Mutations in an antibody Fv modelled against a wax ester/triacylglycerol synthase domain-containing protein

The target is a wax ester/triacylglycerol synthase domain-containing protein from Inhella sp.

Target sequence: MARHAMSSMDAAWLHMDGPAHPAVVNGLVLTAKPLDAEALGYVLRNRLLHFDRFRQRVVEPALGLGLPQWEDVEDIDLDDHLHLLALPHTPRSTAADRERALAHLVADIASQPLPRDRPLWQAHLIDRGRSGAAFMLRYHHCIGDGLAMMNVAGALFDPAAHSLRWGPPPPLAVAPAPAPVALGVGGVALPPPGGGAGERGMGGG

Starting Fv, with heavy and light chains each numbered sequentially: VH: EVQLVESGGGLVQPGGSLRLSCAASGFDIRYARIHWVRQSPGKGLEWVARIQPVLKSTRYADSVKGRFTISADTSKNTAYLQMNSLRAEDTAIYYCSRVMAAAHNPLDYWGQGTLVTVSS VL: DIQMTQSPILLSASVGDRVTITCRASQDNNTYVAWYQQRTNGSPRLLIYSTSKLHSGVPSRFSGSRSGTDFTLTISSLQPEDIADYYCQQHKGYRITFGAGTKVEIK

Folding the sequences together gives this model.
Amino acid sequence: MARHAMSSMDAAWLHMDGPAHPAVVNGLVLTAKPLDAEALGYVLRNRLLHFDRFRQRVVEPALGLGLPQWEDVEDIDLDDHLHLLALPHTPRSTAADRERALAHLVADIASQPLPRDRPLWQAHLIDRGRSGAAFMLRYHHCIGDGLAMMNVAGALFDPAAHSLRWGPPPPLAVAPAPAPVALGVGGVALPPPGGGAGERGMGGG
Amino acid sequence: EVQLVESGGGLVQPGGSLRLSCAASGFDIRYARIHWVRQSPGKGLEWVARIQPVLKSTRYADSVKGRFTISADTSKNTAYLQMNSLRAEDTAIYYCSRVMAAAHNPLDYWGQGTLVTVSS
Amino acid sequence: DIQMTQSPILLSASVGDRVTITCRASQDNNTYVAWYQQRTNGSPRLLIYSTSKLHSGVPSRFSGSRSGTDFTLTISSLQPEDIADYYCQQHKGYRITFGAGTKVEIK
């Protein structure tokens, strides 16, 4: 497996991670209609994994000598990264009940560290039944800066399609990468999903 | 209520084949991982295989890899275990079970089990 | 290759006793342990997950803990309905490993 040097700035992010200095970025998108989980799997495999850092894990140096390295992972099992969840509800659940359940789930997910034995990202697709879906992308800041993450967001979300059902991603542009949606634990606000469902953004903790 | 019901067990000769079914109710298997775990007097509980039905991500224990195939039909809310080239040591009660929580991997519900006997 | 050594194999105790079952992992790791109960002719059922978290509907007399590579299931006051086999479980990546089991009976 090939290894590549990690920059000093990325290593600083990796080693500063903690409750006082969270280095995991959480993005949340709400949709008015359910998302096709198979189509999402296709998009992640063929678009997100186009970016090297989503196919590389961090290897710490022996005896602590030198900077960490990026190691290529040949066979990404998408089940290690994409989690399919259903939001519990009952026939008596109100819209407010469902919103509270979603907020608690998102806060719980956002509070957890990313596993260090694999590429430092996770995605969660939360089925909300008739309320649509929630898609949550989590990644460690050492994977990329805000400009690099704009290219990732562009590859995942085709504005013309208004869905995650896109064809193969374009080659990476040489222009500055778009800034990621920096959604810390707690105060996440997202644009409402398309359509007439009236969905609201969820704040993380 | 969440239920998992195994079926398809029986007596089979060494080298034979058998297909087990795990019918789920009370939840959608698309949002779960389905596991097969077997239990025998000599080896206790032994994990066999798992599937994520949407991603079609499959994993197998070394003892069954190449001989067993796990699959799922989301329209029937059912998982399957195709067991080929069966051996005497495959004799066990086979349970299906599920994992739902993203942050924790407990086998939170189990079926009643189905007996597979591999004997001449 | 994580192996779980579960002890004791057989535990006899009186109603009301504090009962402790131990699983020792063969390697020091940052894994989580689950505990299962299996009554005679029944299927396993989850008691404890993530080493110490009580599954829904499980009586509070059950608890789990860890010290180094030793994982412990405790029943603070044994009840007649607690007669069962108990199994620990952990994983390394996707591989799941179970302990050999502990039979708990009442004197």

All structures and binding effects described here are computed, and none has been measured.

Round 1 introduces heavy Y31L and L55Y into the starting design, the first template, and is predicted to be very harmful. In the template, heavy Tyr31 rests on target Leu84, Leu85, Ala86 and Asp127, while heavy Leu55 lies against target Leu78, Asp79 and Leu82. The variant has no reliable pose, so losing a ring at 31 and crowding the site at 55 are only possible explanations.

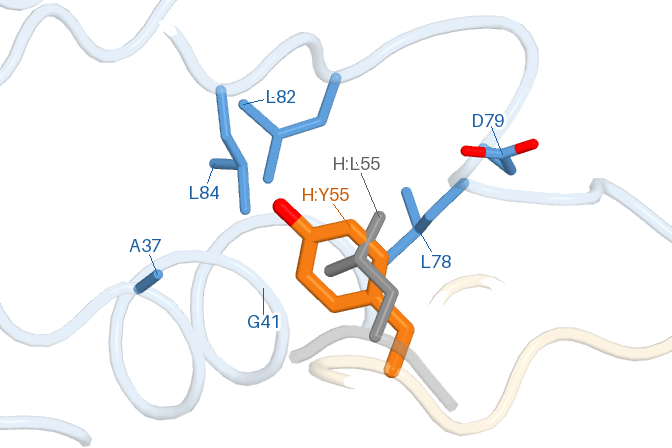
Heavy L55Y near target Leu78, Asp79, Leu82 and Leu84, with the old side chain in gray, the new one in orange and target residues in blue. Each close-up shows one of several predicted models, with close polar atoms joined by dashes; the text goes by what most predictions agree on, which may be fewer bonds.

Round 2 combines heavy R33K, Q52R, L55I and A102V, and computed binding goes down sharply. Heavy Arg33 forms a salt bridge with target Asp79 and hydrogen bonds to its backbone and to His83. Heavy Gln52 and Leu55 also touch Asp79, whereas Ala102 only grazes the target. Disturbing several neighbours of one aspartate may be costly, but the new contacts cannot be modelled with confidence.

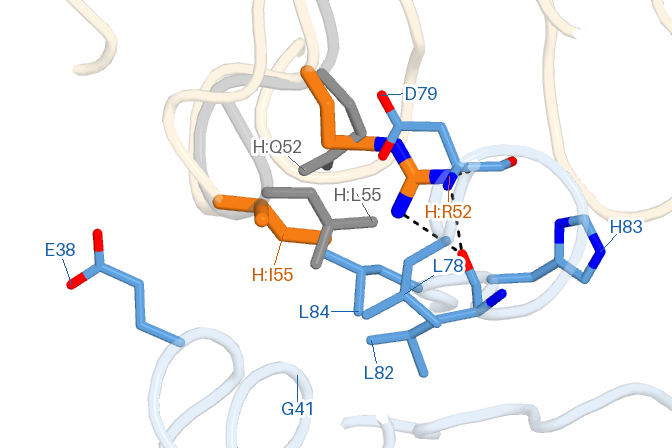
Heavy L55I and Q52R near target Leu78, Asp79, Leu82 and His83.

In round 3, heavy Y31V, L55H, S57Y and A103S are predicted to impair binding. The antibody adopts a different pose, with heavy Val31 on target Pro88 and heavy His55 on target Leu84, Leu125 and Asp127. Heavy Tyr57 meets target Ala37, Glu38 and Leu84, abandoning the serine's hydrogen bond to Asp77, and heavy Ser103 finds no lasting partner. The new packing apparently fails to replace the original contacts with the aspartates.

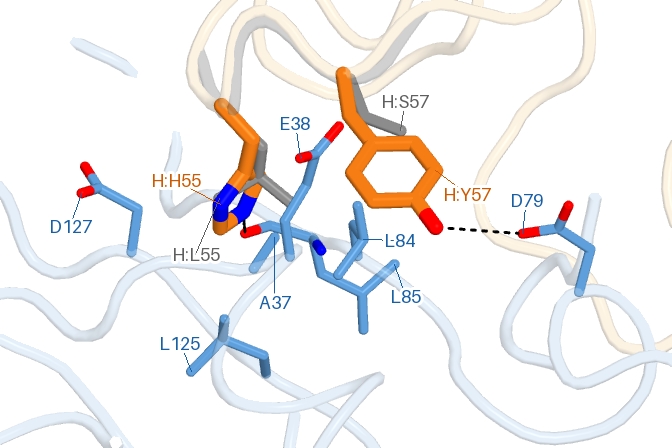
Heavy L55H and S57Y near target Ala37, Glu38, Leu84 and Asp127, with the old binder laid onto the new pose.

Round 4 pairs heavy L55V with K56R and is predicted to impair binding severely. No dependable pose emerges. Heavy Lys56 has no stable target contact in the template, so suspicion falls on position 55, where a shorter valine might not reach target Leu78 and Leu82.

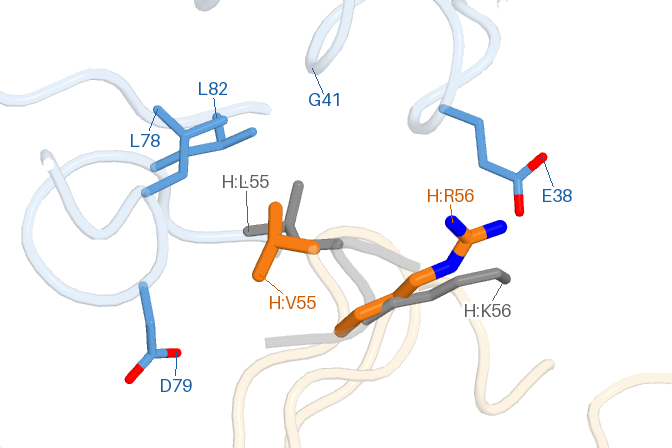
Heavy L55V and K56R near target Glu38, Leu78, Asp79 and Leu82.

Round 5 brings heavy V54G, A101Q, A102K and H104D, and computed binding goes up. Glycine gives up most of the valine's packing on target Ala37, Glu38 and Leu84, and the pose shifts. The third heavy loop, previously almost idle, now engages: Gln101 touches target Leu85, Lys102 hydrogen bonds to target Gln112, and Asp104 pairs with target Arg118, although it also approaches the like-charged Asp80.

Elsewhere, heavy Tyr31 gains a hydrogen bond to target Asp127, heavy Leu55 trades Asp79 for Leu84, heavy Lys56 reaches Glu38, and heavy Ser57 releases Asp77 and Asp79. Removing bulk at 54 may let the longer polar side chains settle onto the target, though no single mutation can be credited. This variant becomes the template.

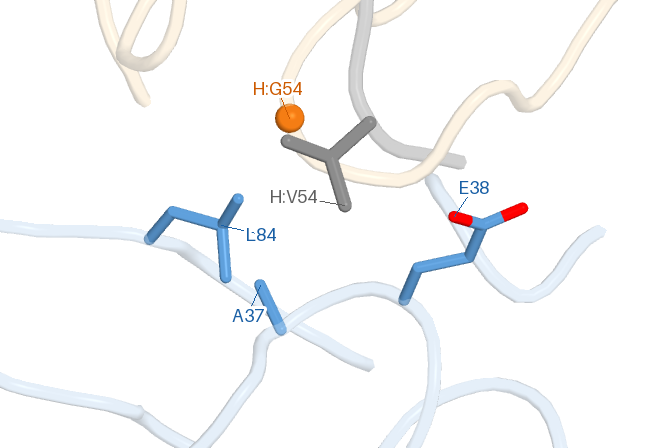
Heavy V54G beside target Ala37, Glu38 and Leu84.

In round 6, heavy Y31F, R50K, Q52N and A103N are predicted to be helpful. Heavy Phe31 loses the hydrogen bond to target Asp127 but preserves the ring's packing, and heavy Lys50 retains the salt bridges to target Asp77 and Asp79. The shorter amide of heavy Asn52 adds a hydrogen bond to Asp79. Heavy Asn103 leaves Asp79 to lie on target Pro115, hydrogen bonding to Gln122 and, through the backbone, to Arg118.

Light Asn30 and Tyr32 replace light Lys92 against target Asp117, heavy Lys102 loses its bond to target Gln112, and heavy Arg59 comes near the like-charged target Arg45. The asparagines' new hydrogen bonds plausibly outweigh the drawbacks, and all four mutations are carried forward.

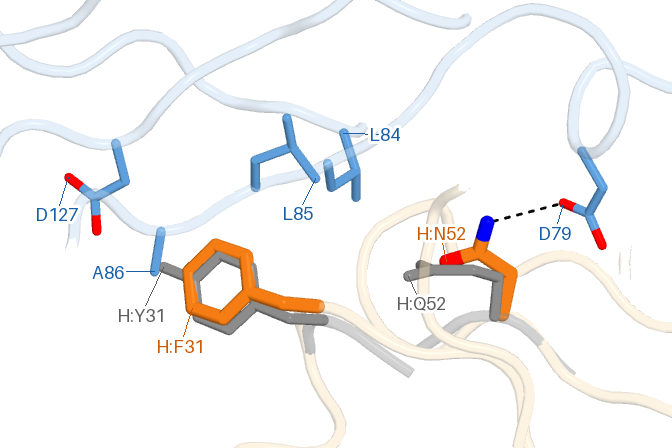
Heavy Y31F and Q52N with target Asp79, Leu84, Leu85, Ala86 and Asp127.

Round 7 introduces heavy R33F and V99T, which are predicted to improve binding. In this template heavy Arg33 no longer forms a salt bridge with target Asp79. Phenylalanine keeps the packing on that residue and gives up the hydrogen bond to its backbone. Position 99 has no lasting target contact before or after. Heavy Lys50 loses target Asp77 and light Asn30 loses Asp117, while heavy Arg59 moves clear of Arg45. Less repulsion may help, but the contacts do not clearly explain the gain. Both mutations join the template.

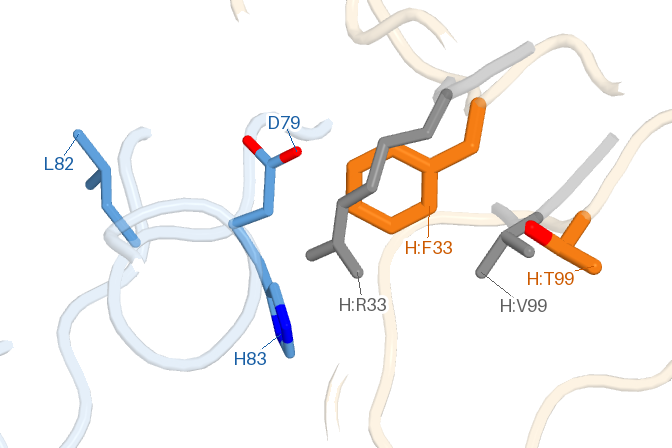
Heavy R33F and V99T, with target Asp79, Leu82 and His83.

Round 8 tests heavy S57V with light Y94K, and the pair is predicted to be harmless, with no clear benefit. Heavy Val57 touches target Asp79 but cannot keep the serine's hydrogen bond. Where the tyrosine only brushed the target, light Lys94 forms a salt bridge and a backbone hydrogen bond with Asp75 and lies against Asp77. Gain and loss may cancel, and the template stays.

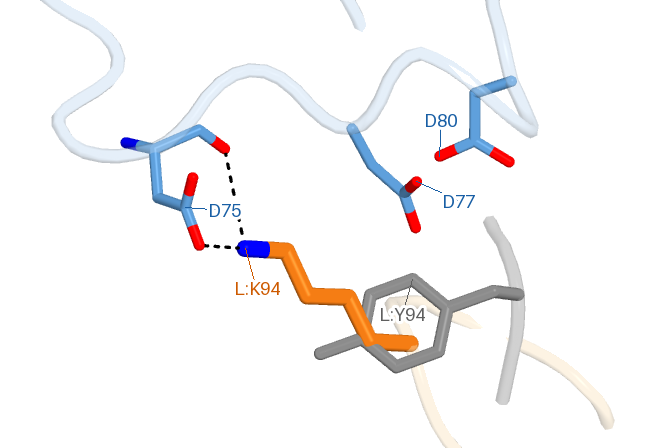
Light Y94K near target Asp75, Asp77 and Asp80.

With heavy R30P and light Y94R in round 9, computed binding is essentially unchanged. Heavy position 30 only skims target Leu84 with either residue. Light Arg94 bridges to target Asp77 and Asp80 and bonds to the Asp75 backbone, but heavy Lys50 loses its salt bridge to Asp79. Extra positive charge here may merely redistribute the pairing with the acidic loop. Neither mutation is kept.

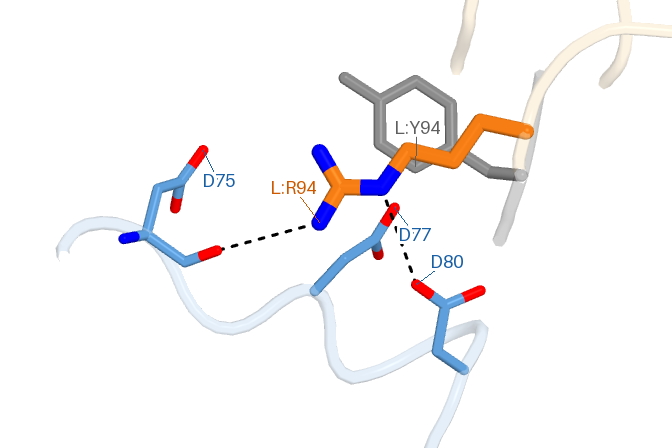
Light Y94R near target Asp75, Asp77 and Asp80.

Round 10, with heavy F31L and N52S, is predicted to be harmful. Heavy Leu31 still covers target Leu84 and Leu85 but misses Ala86 and Asp127. Heavy Ser52 loses the hydrogen bond to target Asp79, and heavy Leu55 slips off Ala37. Both smaller side chains seem to fall short of their partners.

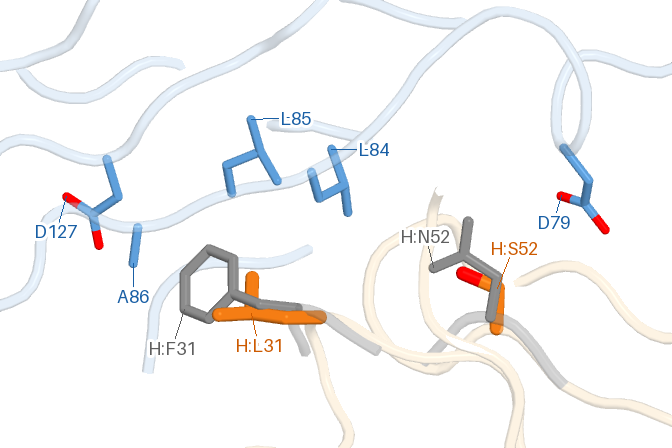
Heavy F31L and N52S with target Asp79, Leu84, Leu85, Ala86 and Asp127.

Round 11 combines heavy F31W, N52D, L55H and R59K, and computed binding goes down steeply. Without a trustworthy pose, the causes remain conjecture. Heavy Asp52 would replace a hydrogen bond donor with a negative charge beside target Asp79, heavy His55 would bring polarity to target Ala37, Leu82 and Leu84, and tryptophan may be too large at 31.

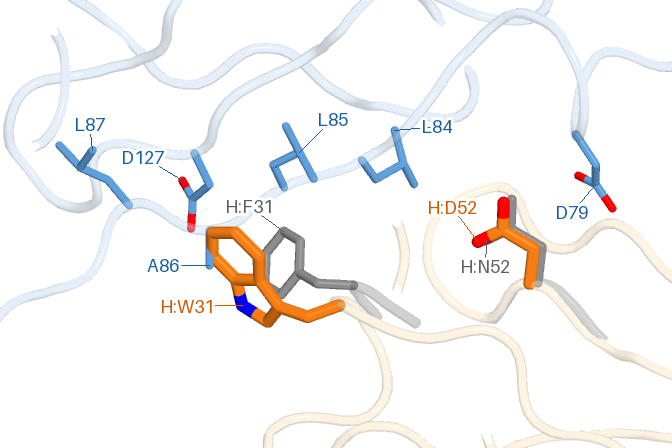
Heavy F31W and N52D near target Asp79, Leu84, Ala86 and Asp127, with the variant laid onto the earlier design's pose.

In round 12, heavy N52R, L55I, S57A and N103L are predicted to be strongly harmful. Heavy Arg52 gains a salt bridge to target Asp79 and a hydrogen bond to the Leu82 backbone. However, heavy Ile55 leaves target Leu82 and Leu84 for Ala37 and Glu38, and heavy Ala57 and Leu103 cannot keep the hydrogen bonds to target Asp79 and Gln122. Heavy Gln101 also releases Leu84. The arginine's contacts apparently cannot offset losses spread across the interface.

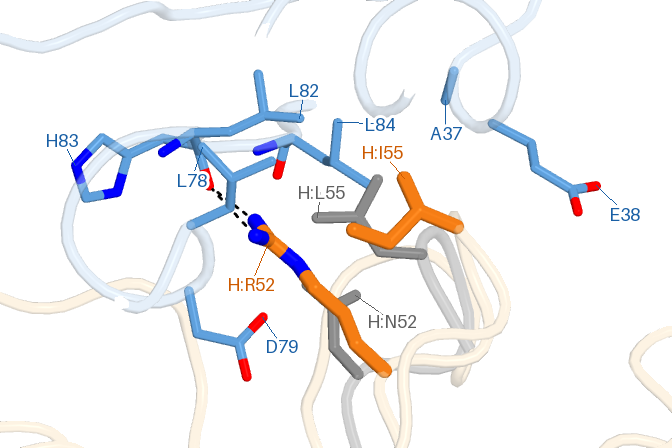
Heavy L55I and N52R with target Ala37, Glu38, Asp79, Leu82 and Leu84.

Round 13 makes heavy N52L and R59K with light G93D and Y94V, and is predicted to impair binding. Heavy Leu52 cannot hydrogen bond and scarcely reaches target Asp79. Heavy Lys59 keeps the salt bridge to Asp77 and adds one to Asp79, which heavy Lys50 loses. The light chain mutations make little contact, though Asp93 adds negative charge near an acidic surface. The missing bond at 52 is a likely contributor, as in round 10.

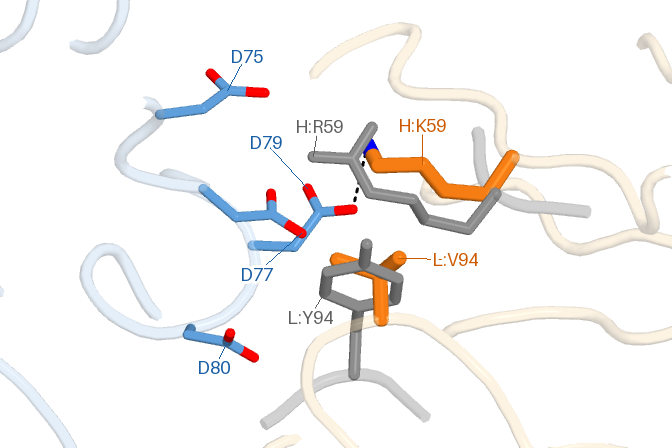
Heavy R59K and light Y94V near target Asp75, Asp77, Asp79 and Asp80.

Round 14 introduces heavy G54F, L55M, R59E and K102H, and computed binding goes down by a wide margin. Heavy Phe54 lies on target Ala37 and Leu84, which heavy Leu55 covers in the template, and Met55 retains almost no contact. Heavy Glu59 forfeits the salt bridge to target Asp77. Heavy His102 gains target Leu85, but heavy Lys56 loses Glu38 and heavy Gln101 loses its packing on Leu84. Bulk at 54 and charge reversal at 59 may both contribute.

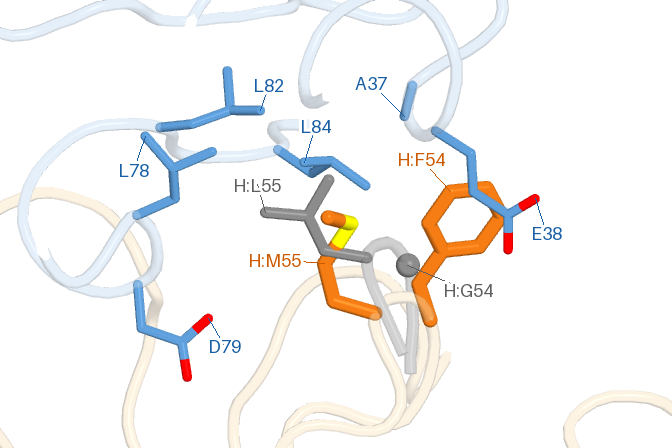
Heavy L55M and G54F with target Ala37, Glu38, Leu82 and Leu84.

In round 15, heavy G54F, R59M and Q101D with light N30K are predicted to impair binding greatly, and the pose is uncertain. Methionine cannot keep the salt bridge from heavy Arg59 to target Asp77. Aspartate is shorter than heavy Gln101 and lacks the amide that may supply its bond to the target Leu84 backbone. Phenylalanine again fills the space left by heavy Gly54, while light Asn30 has only a marginal contact to lose.

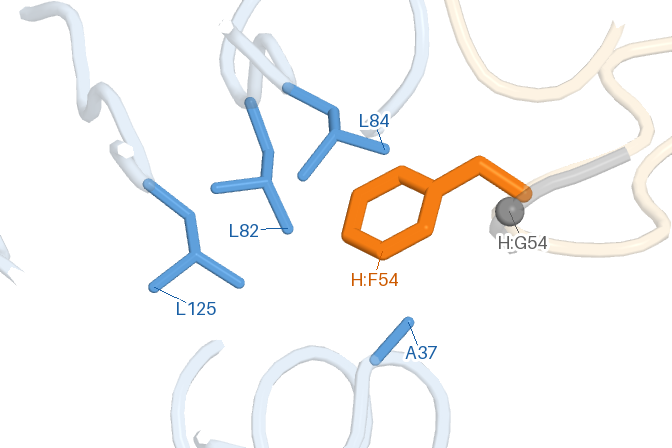
Heavy G54F near target Ala37, Leu82, Leu84 and Leu125.

The best design is the template from round 7, carrying heavy Y31F, R33F, R50K, Q52N, V54G, V99T, A101Q, A102K, A103N and H104D with an unchanged light chain. It is predicted to bind far better than the starting design, and its interface is modelled with confidence.

Final sequence: VH: EVQLVESGGGLVQPGGSLRLSCAASGFDIRFAFIHWVRQSPGKGLEWVAKINPGLKSTRYADSVKGRFTISADTSKNTAYLQMNSLRAEDTAIYYCSRTMQKNDNPLDYWGQGTLVTVSS VL: DIQMTQSPILLSASVGDRVTITCRASQDNNTYVAWYQQRTNGSPRLLIYSTSKLHSGVPSRFSGSRSGTDFTLTISSLQPEDIADYYCQQHKGYRITFGAGTKVEIK

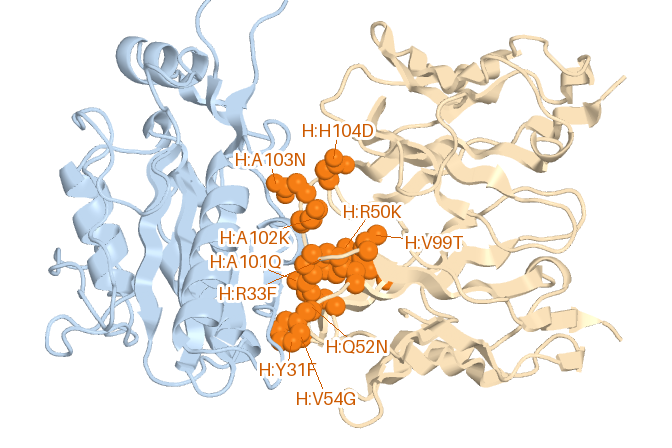
The final complex, with the target in pale blue, the binder in pale orange and side chains that differ from the start as orange spheres.

The predictions favor an interface carried by the heavy chain, although mutations were always tested in groups and individual roles are inferred. The target strand from Leu82 to Ala86 suits hydrophobic cover from heavy Phe31 and Leu55, with glycine leaving room at 54. The acidic loop suits positive charges and hydrogen bond donors: heavy Lys50, Asn52 and Ser57 address target Asp79, Phe33 lies against it, and Arg59 pairs with Asp77. Heavy Lys56 pairs with target Glu38, and the amides of heavy Gln101 and Asn103 suit the Leu84 backbone and Gln122.

The predictions disfavor replacing heavy Leu55 or Arg59, losing the ring at 31, adding a bulky ring at 54, exchanging Asn52 for the other residues tried, and placing new acidic side chains near target Asp77 and Asp79. Positive charge at light 94 appears tolerated but brings no clear predicted gain.